Designing a minibinder against 2-C-methyl-D-erythritol 2,4-cyclodiphosphate synthase

The target is 2-C-methyl-D-erythritol 2,4-cyclodiphosphate synthase from Alphaproteobacteria, an enzyme of the non-mevalonate route to isoprenoids. The site is a β-sheet face with neighboring loops and helical residues, and the 63-residue binder meets it with two helices and their connecting loop. All structures and outcomes here are computed predictions, with no experiment behind them.

Target sequence: MDIRIGNGFDVHAFEEGNSVILGGVKIPHTFKLCGHSDADVVLHAITDAILGALAEGDIGTHFPPDDIKWKDASSDFFLKYAVKLAKNKNFQISNIDCTIICEKPKIKPYAQSIKTNIQNMMGLQDDRVSIKATTTETLGFTGREEGIAALATTILVTG

Starting binder: NMTIEELAERIADSFEEAYNEVMEVLRESDDDDDLEEIKEVIYAILENADDDIRDIIEEYLNQ

Computed backbone of the complex, before any changes:
């Protein structure tokens, strides 16, 4: 039996736009997240947690940011790649715990949709994905509404 | 020997410490801080926690 833990963290700044995409869910807002394609900070953090648990580096290790081949790749593609890599190495993903660190928009109304979407992308059951939200109580760049951060933890297990 | 309950408690303690450090970095970030530098600090915190937790798990599995 092998048990591995992985942690992932990502942050994206706001820029002009009318929605954010978190966990594949589009949420109305007066800004969008800056980045290539969908800038989905939640899926990036989860992907890096899985790759970290596998000792496979991070998204940039597998999909170099200066490689034009990956410029428009959606964040669900990176997540599905990491899930497949775990399966190919004979690991099961036991659970995902993700904290979204965000002042605005309010995340609680969307947390169940985000959870369900991630479960579907990963093929995980109801009790295997947790989506939580917190603020930094108006402190720091997240509290000043300058961007959104996500922190993800995963446990991988083989038999 | 470590019980499964003690394993869970030690992992939770290590992660809680790392979580608090990450949140403090975010709360203290200034207007002129570079987001990539903030990410690097947070990655180092998480890497240390991962190393600690890996050692705890290894101790449990090798007992």

Each variant is built on the reference, the best design up to that point. Substitutions always refer to the binder.

1. L35P may render the binder less potent than the reference. Binder Leu35, in helix 2, packs against target Ala13 and Phe141, whereas proline holds no stable contact. The lost packing is a plausible cost in this background.

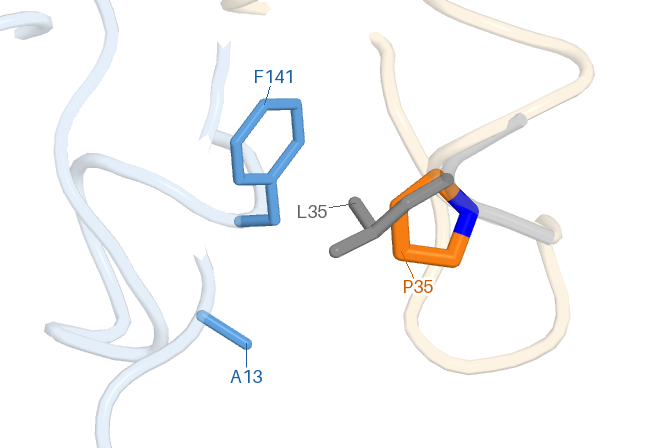
L35P beside target Ala13 and Phe141, with the old side chain gray, the new one orange and target residues blue. The close-ups each come from a single predicted structure, whose polar contacts are dashed; the text follows the consensus of the predictions, so the two can differ.

2. The predicted affinity of the D30G, I53A variant comes out about even with the reference. Binder loop residue 30 hydrogen-bonds to target Arg144 through its backbone, which glycine still supplies. In helix 2, Ala53 keeps the isoleucine's contact with target Ile5. Neither substitution is kept.

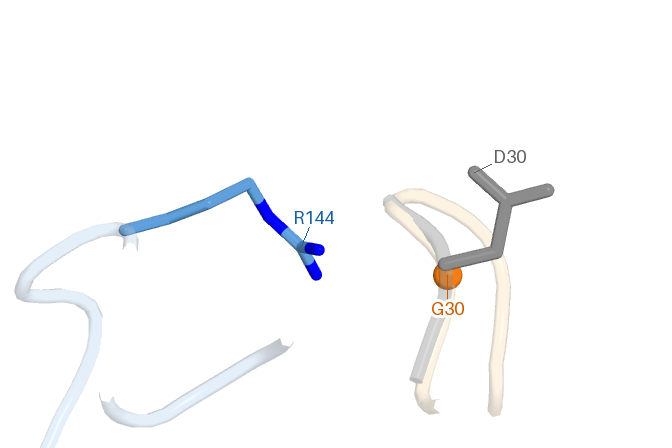
D30G with target Arg144.

3. The M23L variant is predicted to bind about as well as the reference, and is set aside. Methionine and leucine are similarly sized hydrophobes, and either packs from helix 1 against target Ile101.

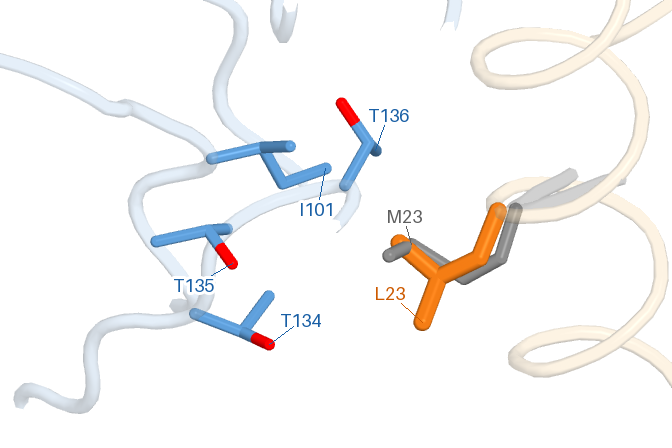
M23L with target Ile101, Thr134, Thr135 and Thr136.

4. For I42A with D50E, the computed binding outcome is a gain, and this variant becomes the reference. Both lie in helix 2. Ala42 still touches target Phe9, while the longer Glu50 keeps the hydrogen bond to target Asn7 and adds one to its backbone. Binder Tyr43 also gains a hydrogen bond to target Asp48. These polar contacts may help, but the two substitutions cannot be credited separately.

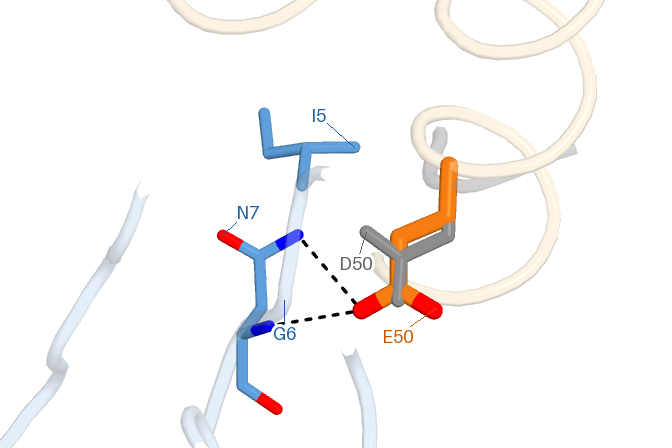
D50E with target Ile5, Gly6 and Asn7.

5. Y19F with L26F may render the binder far less potent than the reference. In helix 1, Phe19 adds target Thr99 to its Leu151 contact, and Phe26 adds target Ala149 to the leucine's Phe9, Ile101 and Phe141. However, binder Val22 leaves target Phe9, binder Leu35 leaves target Ala13, and the salt bridge from binder Lys39 to target Asp10 breaks. The ring at 26 may be displacing its neighbors.

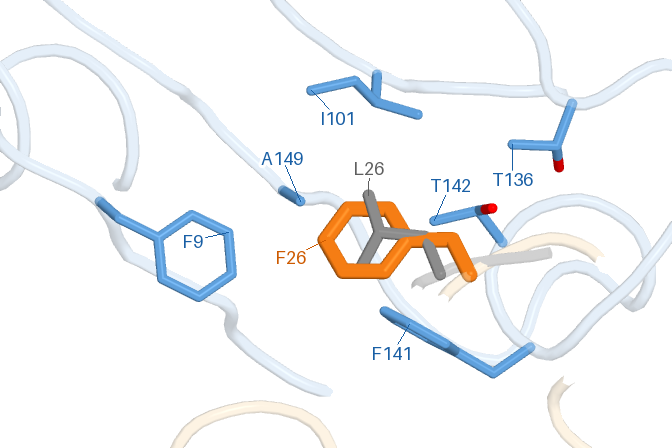
L26F amid target Phe9, Ile101, Thr136, Phe141, Thr142 and Ala149.

6. The modelled affinity of the L35W, L61H variant falls behind the reference. Tryptophan spreads beyond target Ala13 and Phe141 to Val11, His12, Glu146 and Gly147. Near the end of helix 2, His61 hydrogen-bonds to the backbone of target Met1, which leucine only grazed. The added contacts do not explain the loss, though the indole may be too bulky here.

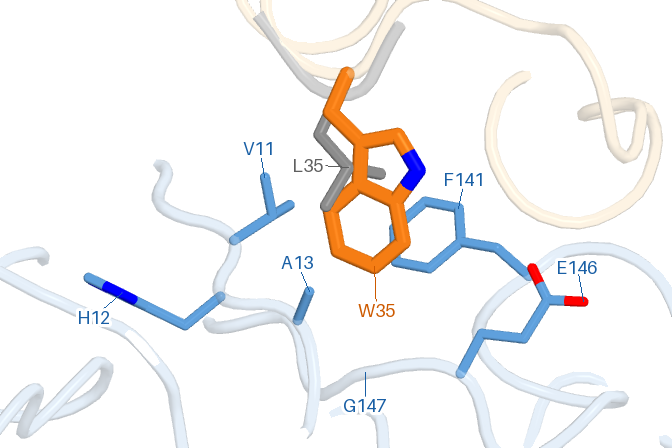
L35W with target Val11, His12, Ala13, Phe141, Glu146 and Gly147.

7. The Y19N, M23L, S29L, K39V variant is predicted to bind much worse than the reference. Asn19 and Leu23 keep their contacts with target Leu151 and Ile101, respectively. In the loop, Leu29 loses the serine's hydrogen bonds to target Phe141 and Arg144, and in helix 2, Val39 cannot form a salt bridge with target Asp10. Binder Arg27 also loses its backbone bond to target Gly140. These polar losses are the likeliest explanation.

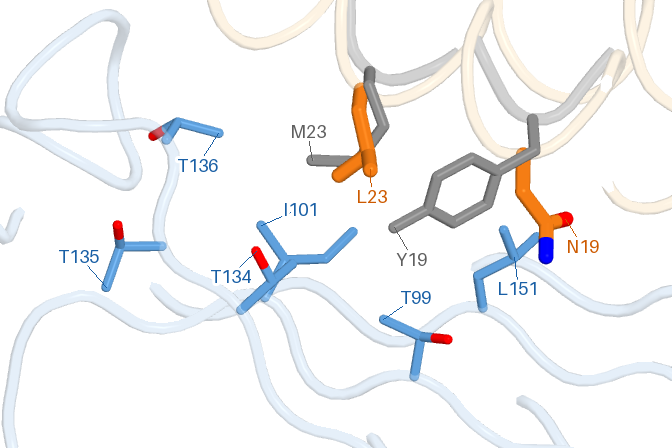
M23L and Y19N with target Thr99, Ile101, Thr134, Thr135, Thr136 and Leu151.

8. For D31E with L35V, the predicted binding outcome is a wash, so the reference stands. Binder loop residue 31 trades its salt bridge with target Arg144 for packing, and no longer sits close to the like-charged target Glu146. Val35 keeps target Ala13 and Phe141 and adds Val11, so a smaller aliphatic side chain appears sufficient.

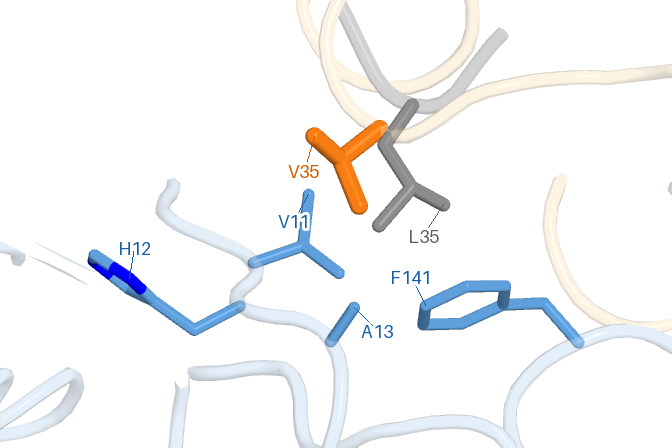
L35V with target Val11, His12, Ala13 and Phe141.

9. Y19K with D31E may leave the binder about as potent as the reference. Lys19 packs on target Leu151 as tyrosine did and adds a hydrogen bond to target Thr99, but brings its charge near target Lys132, so the effects may cancel. Glu31 again swaps the salt bridge for packing on target Arg144. The pair is not adopted.

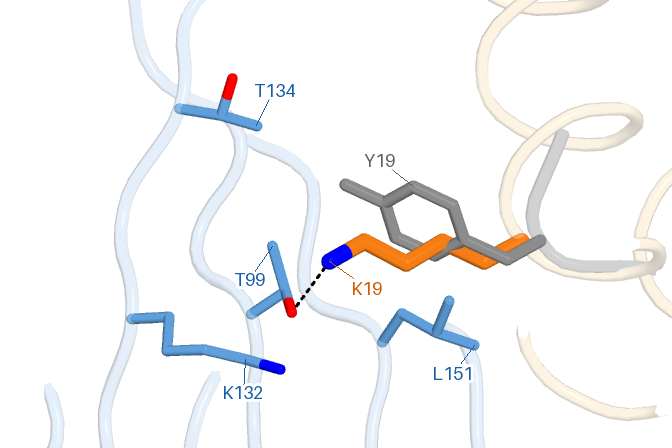
Y19K with target Thr99, Lys132, Thr134 and Leu151.

10. The computed affinity of the F15W, L26F variant comes out behind the reference. In helix 1, Trp15 extends from target Thr153 to Asn7 and Leu151. Phe26 again reaches target Ala149, and binder Val22, Leu35 and Lys39 lose the same contacts as in variant 5. The repeat points to the shared L26F, although it is never tested alone.

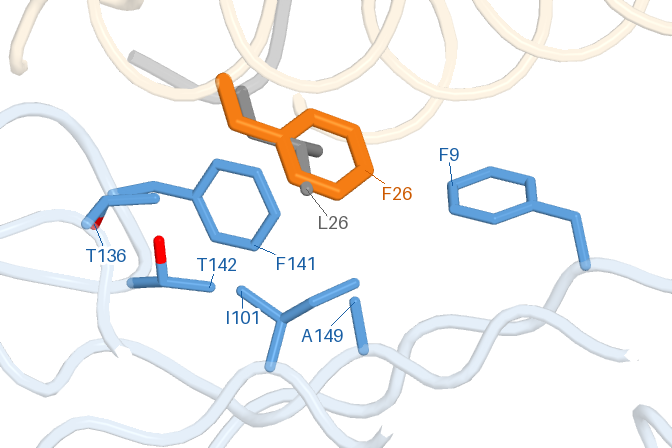
L26F surrounded by target Phe9, Ile101, Thr136, Phe141, Thr142 and Ala149.

11. The F15Q variant is predicted to bind better than the reference, and replaces it. Phenylalanine simply packed on target Thr153, whereas glutamine hydrogen-bonds to both Thr153 and Asn7 and packs on target Ile5. This lone substitution suggests that the polar patch of the sheet prefers an amide, which can donate and accept hydrogen bonds, to a ring.

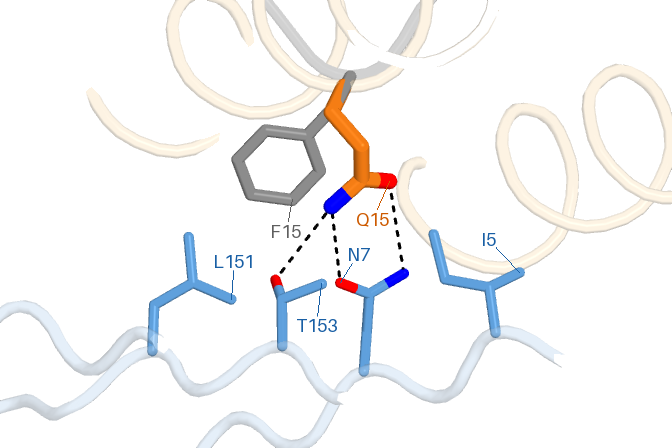
F15Q with target Ile5, Asn7, Leu151 and Thr153.

12. For V22F, S29N, A42I and Y43M together, the modelled binding outcome is a loss. In helix 1, Phe22 reaches past target Phe9 to Ile101 and Leu151, while binder Met23 loses target Ile101 and binder Leu26 loses target Phe9, which suggests crowding. Asn29 preserves the loop's hydrogen bonds, and Ile42 still meets target Phe9. Met43 gives up the tyrosine's bonds to target Asp48 and the Phe9 backbone.

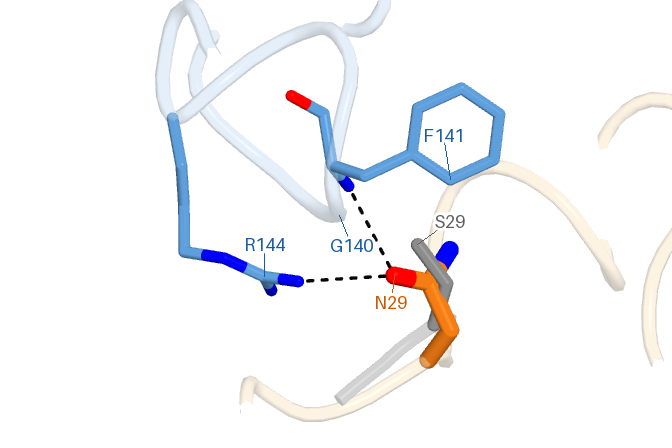
S29N with target Gly140, Phe141 and Arg144.

13. L35P, now on the newer reference, may leave the binder about equally potent, and is not kept. Proline loses target Ala13 but holds the leucine's contacts with Val11 and Phe141. In variant 1 it held none, so its cost seems to depend on how the surrounding interface seats it.

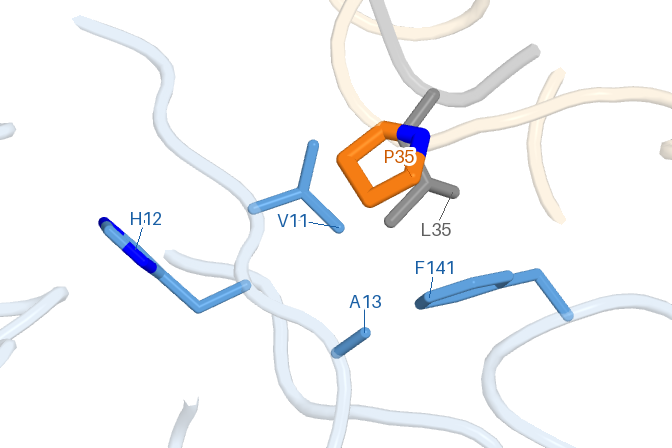
L35P with target Val11, His12, Ala13 and Phe141.

14. The predicted affinity of the M23L, E24Q, D31Y, Y43N variant is roughly level with the reference, which stays. Leu23 keeps target Ile101, and position 24 in helix 1 makes no lasting contact either way. Tyr31 loses the salt bridge to target Arg144, and Asn43 loses the tyrosine's hydrogen bonds and most of its packing. Those interactions look dispensable, so Y43M may not explain variant 12.

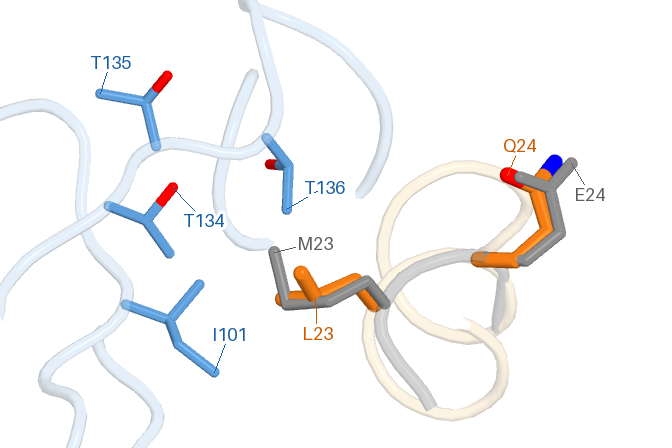
M23L and E24Q with target Ile101, Thr134, Thr135 and Thr136.

15. The Y19H, D30W, K39Y, E50L variant is expected to bind far worse than the reference. His19 keeps target Leu151 but loses Thr99, and Trp30 retains the backbone bond to target Arg144. Tyr39 forfeits the salt bridge to target Asp10, and Leu50 packs on target Ile5 and Asn7 without the glutamate's hydrogen bonds. Removing these two charged anchors probably matters most.

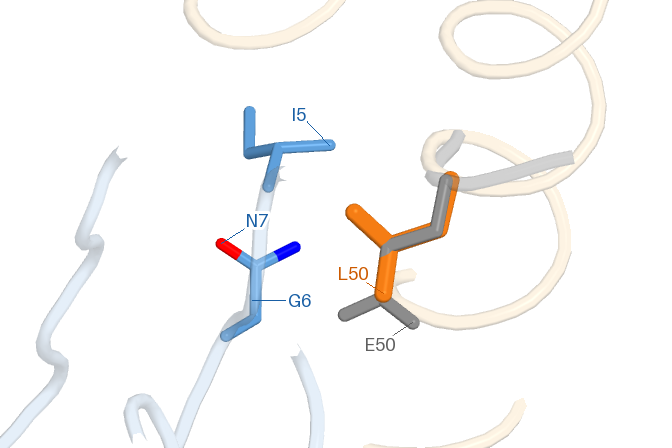
E50L with target Ile5, Gly6 and Asn7.

16. For Q15F with L35F, the predicted binding outcome is a loss. Restoring Phe15 removes the hydrogen bonds to target Asn7 and Thr153, reversing variant 11. Phe35 adds target His12 and Gly147 to the leucine's contacts, but the reversion alone could account for the result.

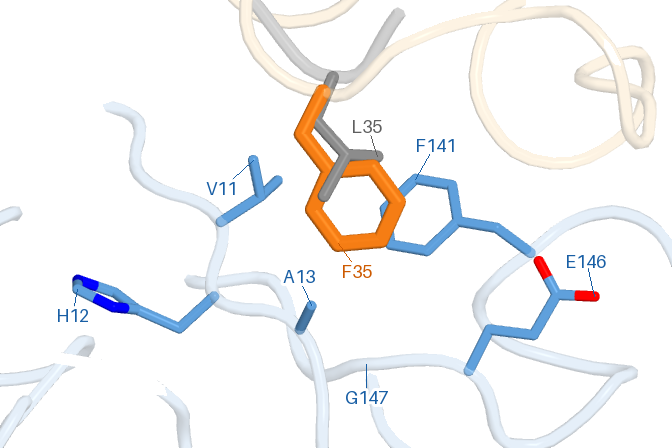
L35F with target Val11, His12, Ala13, Phe141, Glu146 and Gly147.

17. Y19K, V22I, D31E and R54Y together may render the binder more potent than the reference, and all are carried forward. Lys19 again bonds to target Thr99, and Glu31 packs on target Arg144. Ile22 keeps target Phe9 and adds Leu151. In helix 2, Tyr54 packs on target Arg4 and Ile5 and hydrogen-bonds to the Ile5 backbone, where arginine had no lasting contact. Binder Glu50 retains only its side-chain bond to target Asn7. Since Y19K with D31E was neutral earlier, V22I and R54Y are the likelier contributors.

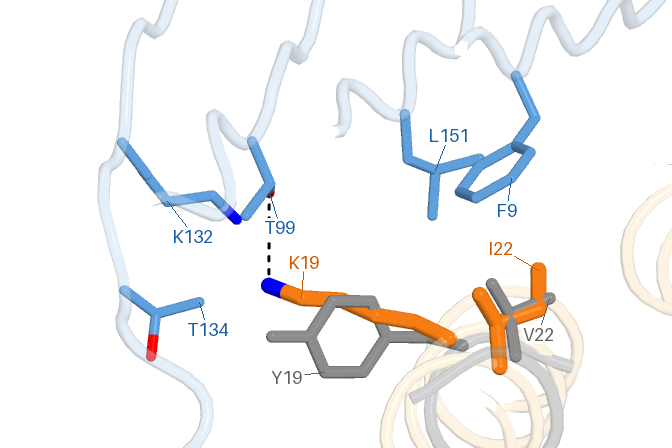
Y19K and V22I with target Phe9, Thr99, Lys132, Thr134 and Leu151.

Variant 17 is the best design overall. It carries F15Q, Y19K, V22I, D31E, I42A, D50E and R54Y, has a confidently modelled interface, and is predicted to bind far better than the starting binder.

Final binder: NMTIEELAERIADSQEEAKNEIMEVLRESDEDDDLEEIKEVAYAILENAEDDIYDIIEEYLNQ

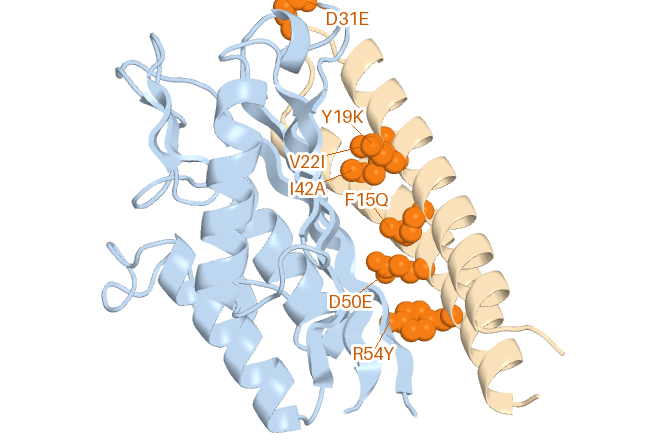
The final complex, with the target pale blue, the binder pale orange and side chains that differ from the start as orange spheres.

The predictions favor an aliphatic center bordered by polar anchors. Binder positions 22, 23, 26, 35 and 42 cover target Phe9, Ile101, Phe141 and Leu151, and suit small or medium nonpolar side chains. Every variant with an aromatic ring at 22, 26 or 35 fares worse, though always alongside other substitutions.

Around that center, the clearest preference is for binder Gln15, bonding to target Asn7 and Thr153. The models also favor an acid at binder position 50 facing target Asn7, a small polar residue at 29 against the backbone of target Phe141, and probably tyrosine at 54 beside target Arg4 and Ile5. Binder Lys39 should stay paired with target Asp10, since every variant that breaks this bridge is predicted to bind worse. Binder positions 30, 31 and 43 look more forgiving. The changes to avoid are those that crowd the center or replace the polar anchors with hydrophobes.